Let's begin with a tryptophan. It sits beside a methionine on a strand of our target, the fibronectin type-III domain of human leucine-rich repeat and fibronectin type-III domain-containing protein 4.

Here is the target: SEPAVQVTEVTATSGLVSWGPGRPADPVWMFQIQYNSSEDETLIYRIVPASSHHFLLKHLVPGADYDLCLLALSPAAGPSDLTATRLLGCAHFSTLPA

And here is our starting minibinder, 79 residues long: GKLFFIPFFSDKEKALQAILSFLVRIMKEFGLPEEEYEFTQKDLKKIMKFVKEVTKLNPDDPDVVKEQIKKYIESFYKQ

The binder lays its first helix across target W29 and M30, and pairs a short strand with the backbone of target Y45 and I47. Every structure and binding effect here is computed, not measured. We compare each design with the best so far, the template, and carry substitutions forward only when they improve on it.

## Design 1: L20G+E38D

The L20G+E38D change seems to hurt predicted binding. In the template, L20 on the first helix rests against target Y45 and I47, while E38 on the strand touches target I44 and forms a salt bridge with R46. The variant has no reliable pose. Glycine removes a hydrophobic side chain and aspartate shortens an acidic one, so either could be responsible.

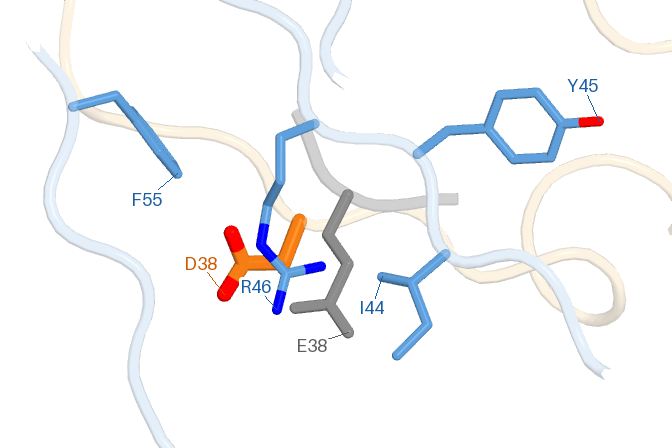
E38D, with the old side chain gray, the new one orange, and target I44, Y45, R46 and F55 blue. Only one of the repeated predictions is pictured each time, with dashes for its possible hydrogen bonds; only those that persist from model to model count as bonds in the text.

## Design 2: E35L

Between the template and the E35L variant, the better predicted binder is the template. E35, in the loop after the first helix, only grazes target M30, I47 and P49. Leucine might seem suited to those nonpolar neighbors, yet the binder can't be placed with confidence, and the contacts don't tell us why.

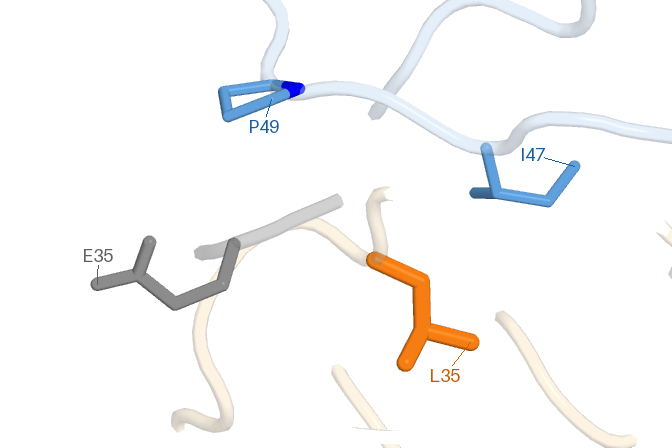
E35L, laid onto the template's pose, beside target I47 and P49.

## Design 3: F8K

If we apply F8K, binding is expected to stay flat. This loop phenylalanine has no consistent target contact, and lysine merely brushes target N36 and D67. The position appears peripheral.

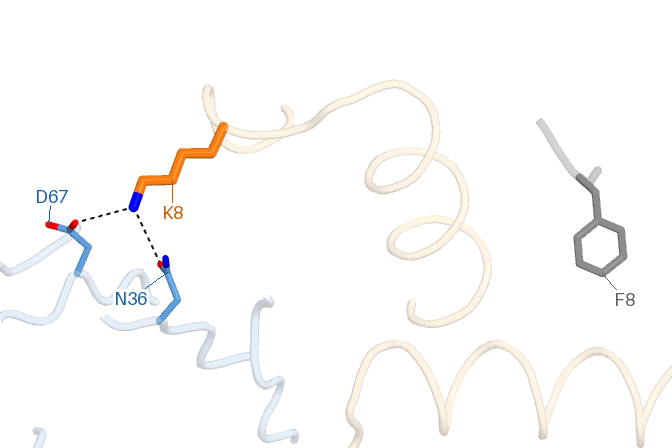
F8K near target N36 and D67, with the old binder laid onto the new pose.

## Design 4: Q17I+L20I

For this binder, Q17I+L20I hinders predicted binding. On the first helix, Q17 hydrogen-bonds to target Q32 and touches T85, while L20 meets target Y45 and I47. No dependable pose emerges afterward. Isoleucine's side chain can't make that hydrogen bond, and its branching near the backbone is less comfortable in a helix, but we can't separate the two substitutions.

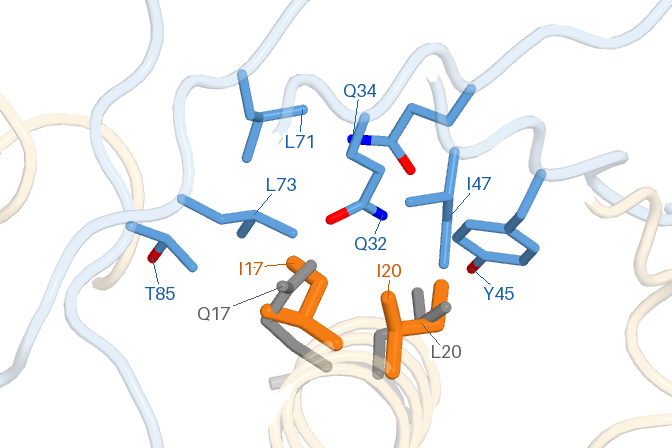
Q17I+L20I among target Q32, Y45, I47, L73 and T85.

## Design 5: R25K

The R25K change seems to do nothing to modelled binding. Arginine on the first helix lies against target W29, whereas lysine only skims target T83. Arginine's contact with the ring is probably worth little.

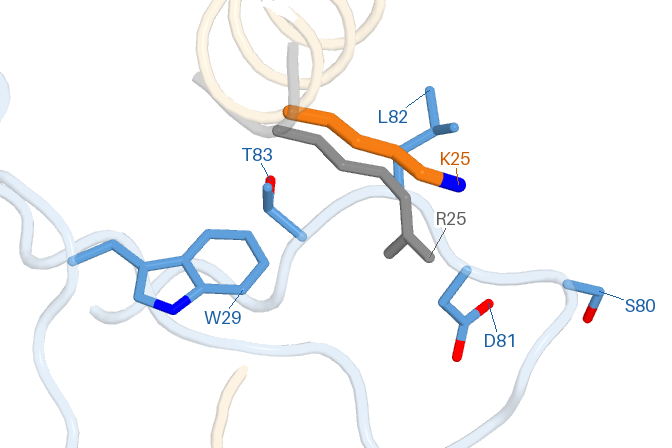
R25K beside target W29, L82 and T83.

## Design 6: R25Y+Y37L

Of the template and the R25Y+Y37L variant, the prediction favors the variant. Y25 keeps the helix's contact with target W29 and adds L82, plausible partners for an aromatic ring. On the strand, L37 preserves the backbone hydrogen bond to target I47. Elsewhere, binder M27 gains target M30 and binder Q41 gains target T42, while binder E34 eases off target P49. The new tyrosine is a tempting explanation, but neither substitution is tested alone. Both enter the template.

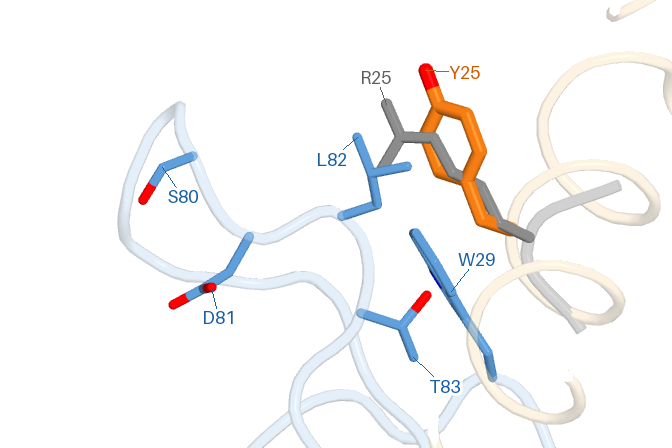
R25Y beside target W29, L82 and T83.

## Design 7: K28L

With K28L, predicted binding goes down sharply. K28, on the first helix, leans on target W29; with leucine we get no trustworthy pose. Lysine can offer an aromatic ring both a long flexible chain and a positive charge, and losing either may matter.

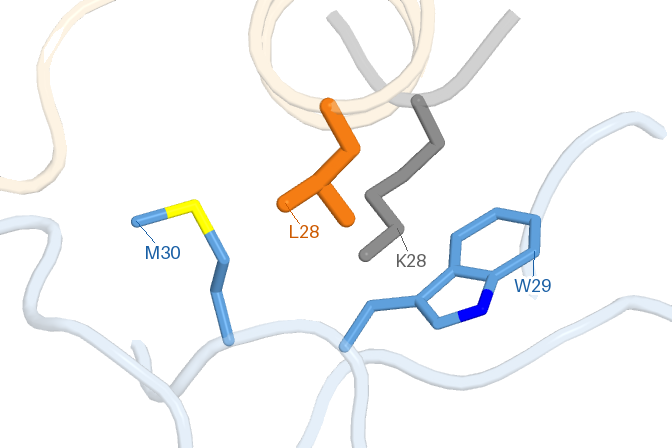
K28L next to target W29 and M30.

## Design 8: F39M

F39M hinders binding in the prediction. F39, on the strand, makes a backbone hydrogen bond to target Y45 and presses against I47. Methionine keeps the bond but loses the packing, and binder Q41 loses target T42. This suggests that the strand benefits from the ring as well as from backbone pairing.

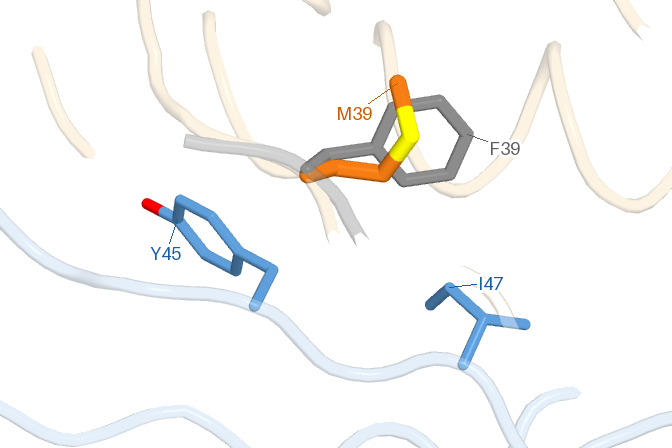
F39M with target Y45 and I47.

## Design 9: L20V

The L20V substitution seems to leave computed binding unchanged. Leucine reaches from the helix to target Y45 and I47, and the smaller valine retains only I47. Apparently that is enough here.

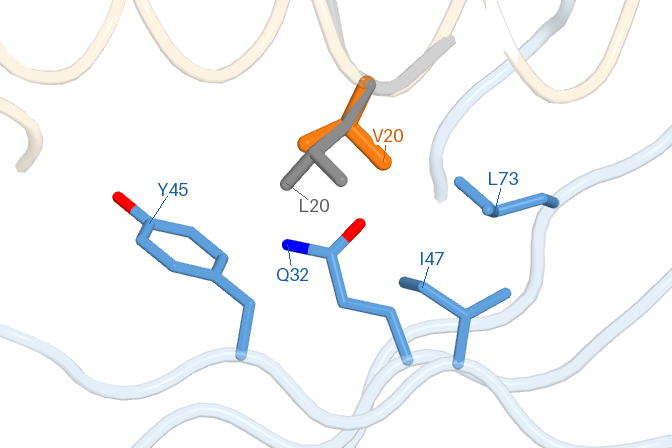
L20V among target Q32, Y45, I47 and L73.

## Design 10: F22K

Set the F22K variant against the template, and the template is by far the better predicted binder. F22, on the first helix, nestles against target L82, and the variant finds no convincing pose. A charged side chain likely makes a poor partner for that leucine.

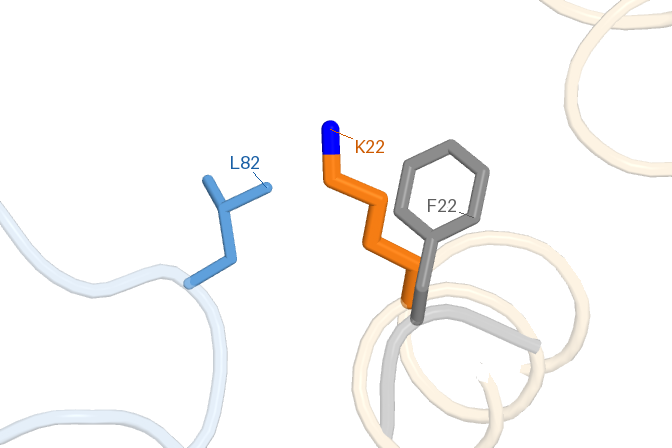
F22K beside target L82.

## Design 11: E35H

If we make E35H, binding is predicted to go up. The loop glutamate lightly touches target M30, I47 and P49; histidine just grazes M30 and I47. Those contacts don't explain the gain, and neither does charge removal alone, since leucine fared worse here. H35 joins the template.

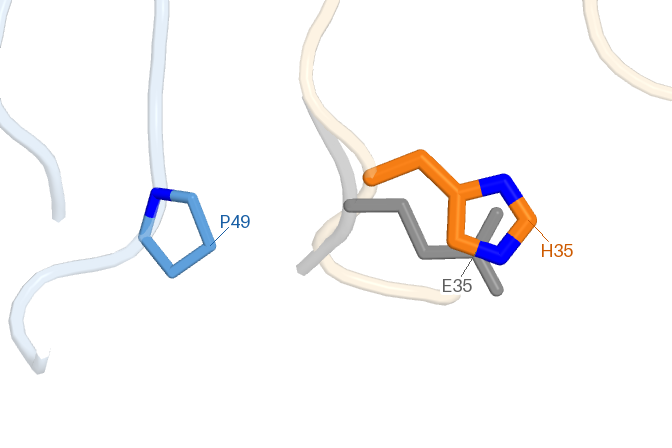
E35H near target P49.

## Design 12: E34K

E34K is predicted to be binding-neutral. In the loop, glutamate skims target W29, M30, P49 and A50, and lysine skims only P49. Binder L32 picks up target W29 and M30 as binder V24 and M27 let go of M30, so the shifts may cancel.

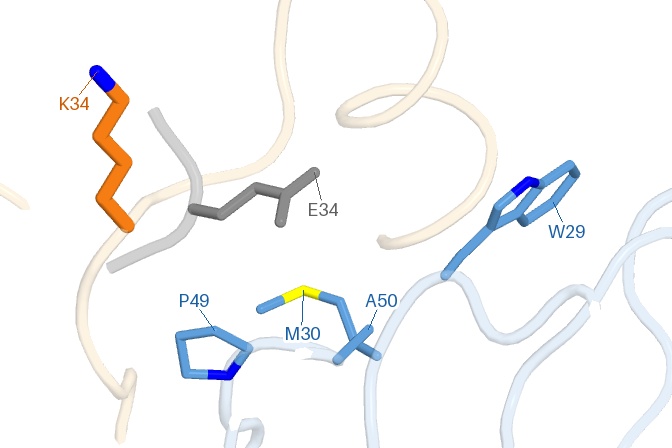
E34K with target W29, M30, P49 and A50.

## Design 13: P33L

The P33L change seems to help modelled binding. The loop proline makes no lasting target contact, but leucine settles against target W29 and M30. It probably extends the hydrophobic cover that the helix gives this patch, and removing proline may also free the loop to adjust. We carry L33 forward.

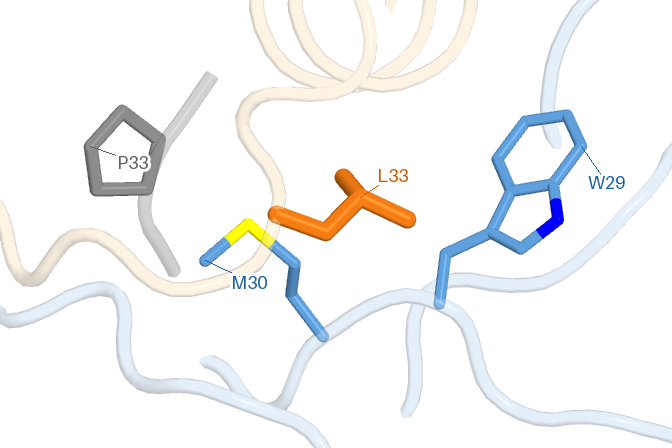
P33L at target W29 and M30, with the old binder laid onto the new pose.

## Design 14: V24A+L33Y

Between the template and V24A+L33Y, the prediction strongly prefers the template. Helix residue V24 and loop residue L33 both contact target W29 and M30, and V24 also reaches target L73. The variant can't be reliably positioned. Alanine may leave a hollow, tyrosine may crowd the patch, or both.

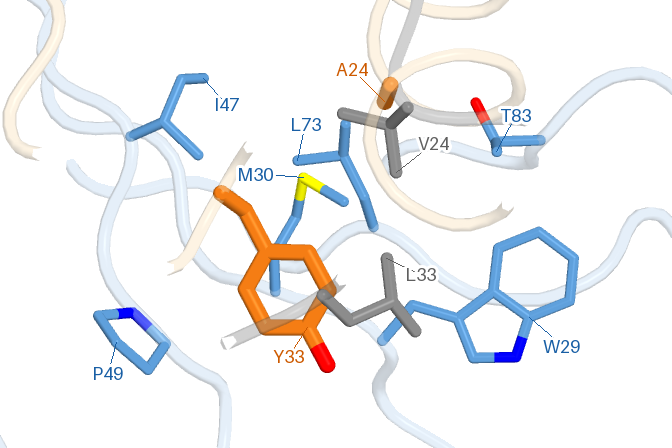
V24A+L33Y around target W29, M30, I47 and L73.

## Design 15: L20M

Apply L20M, and expected binding falls steeply. Methionine touches target Y45 and I47 from the helix, just as leucine does, although binder L37 loses its packing against I47. Since valine was tolerated, the longer chain may disturb the fit, but the contacts hardly account for so large a drop.

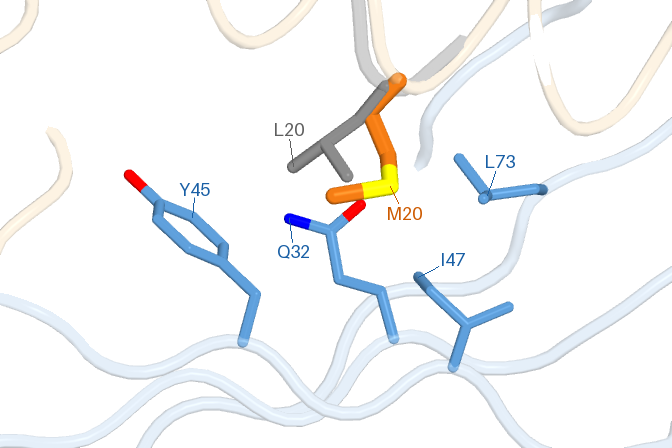
L20M among target Q32, Y45, I47 and L73.

## Design 16: E36T+L37F

For this binder, E36T+L37F is computed to be neutral. E36, just before the strand, forms a salt bridge with target R46 and contacts V48 and F55; threonine keeps only F55. F37 holds the backbone bond to target I47 but gives up leucine's packing there. Binder M27 now reaches I47, perhaps compensating.

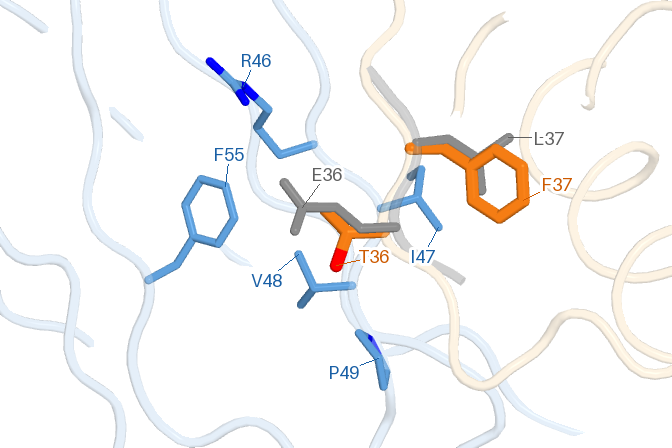
E36T+L37F along target R46, I47, V48 and F55.

## Design 17: E36T

E36T alone seems to make no difference to predicted binding. Again the loop threonine stays against target F55 while giving up R46 and V48. So this salt bridge looks dispensable, at least with threonine in place.

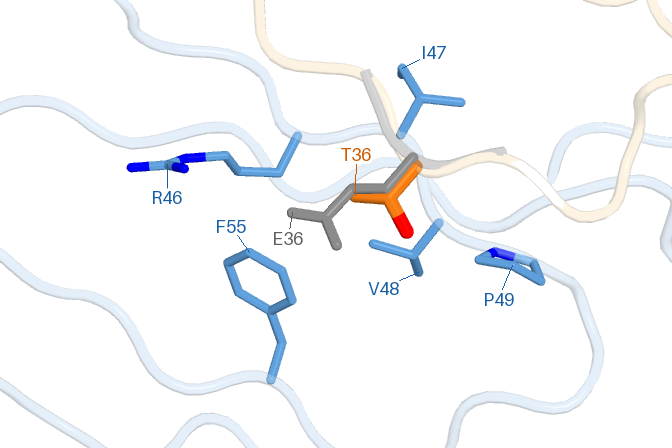
E36T beside target R46, V48 and F55.

## Design 18: L37F+T40D

Of the template and L37F+T40D, the template is predicted to bind much better. On the strand, F37 keeps its backbone bond but shifts its packing from target I47 to M30. T40 brushes target L43, and aspartate brushes I44 too. Binder E36 also loses target R46 and V48. Because F37 was tolerated alongside E36T, suspicion falls on aspartate, a poor strand former, though nothing isolates it.

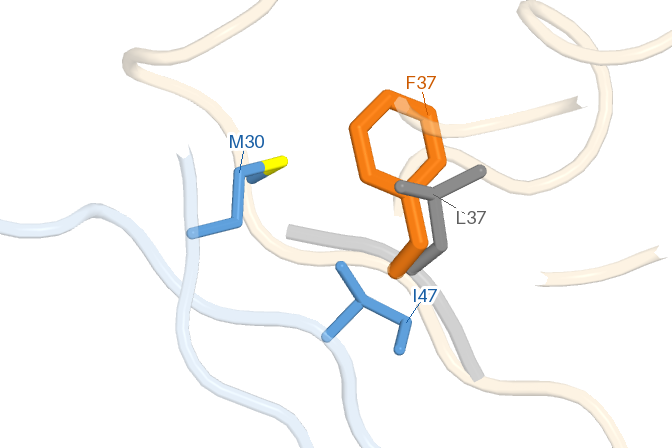
L37F with target M30 and I47.

## Design 19: E36S

If we introduce E36S, modelled binding goes down. Serine loses the loop's salt bridge to target R46 and makes only glancing contact with I47, V48, P49 and F55. Threonine lost that bridge without penalty, so the likely difference is its extra methyl group, which could sustain packing against target F55.

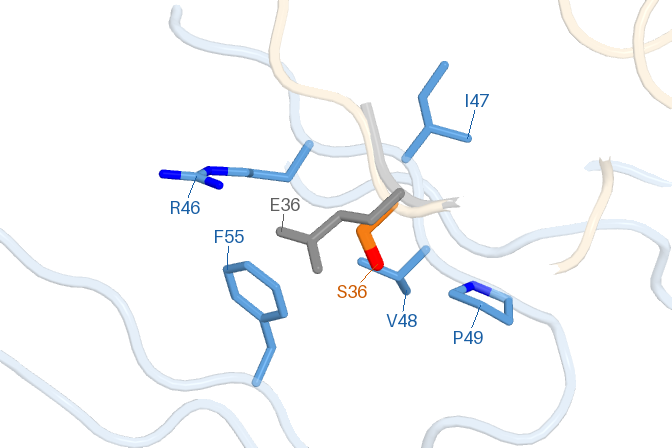
E36S beside target R46, V48, P49 and F55.

## What this target wants

Our best is design 13, carrying R25Y+P33L+E35H+Y37L. It has a confidently modelled interface and is predicted to bind far better than the start.

Here is its sequence: GKLFFIPFFSDKEKALQAILSFLVYIMKEFGLLEHELEFTQKDLKKIMKFVKEVTKLNPDDPDVVKEQIKKYIESFYKQ

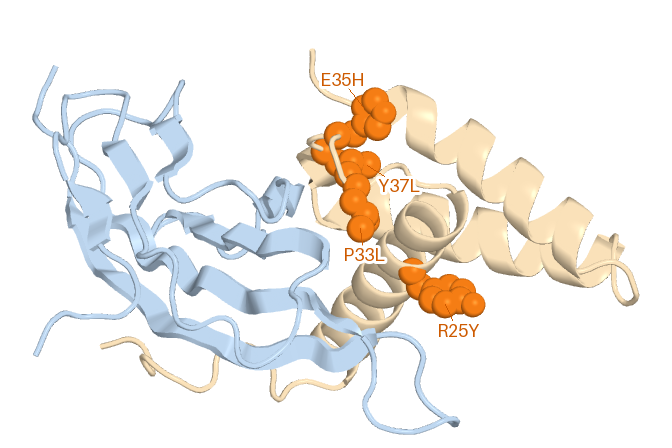
The final complex, with the target pale blue, the binder pale orange, and side chains that differ from the start as orange spheres.

The predictions favor close cover of target W29, M30 and L82. The binder supplies it with aromatic F22 and Y25, aliphatic V24 and L33, and the long chain of K28. Nearby, binder Q17 offers a polar partner to target Q32, and histidine is preferred at binder position 35 for reasons that remain unclear.

They also favor backbone pairing from binder L37 and F39 to target I47 and Y45, supported by the ring of F39 and by leucine or valine at binder position 20. Binder E38 meets target R46, while binder position 36 does best with enough side chain to lie against target F55, whether glutamate or threonine.

As for what to avoid, the predictions weigh most heavily against L20M, F22K, K28L and the pairs V24A+L33Y and L37F+T40D. And remember that added hydrophobicity is no general recipe: leucine improves predicted binding at binder position 33, yet weakens it at 28 and 35.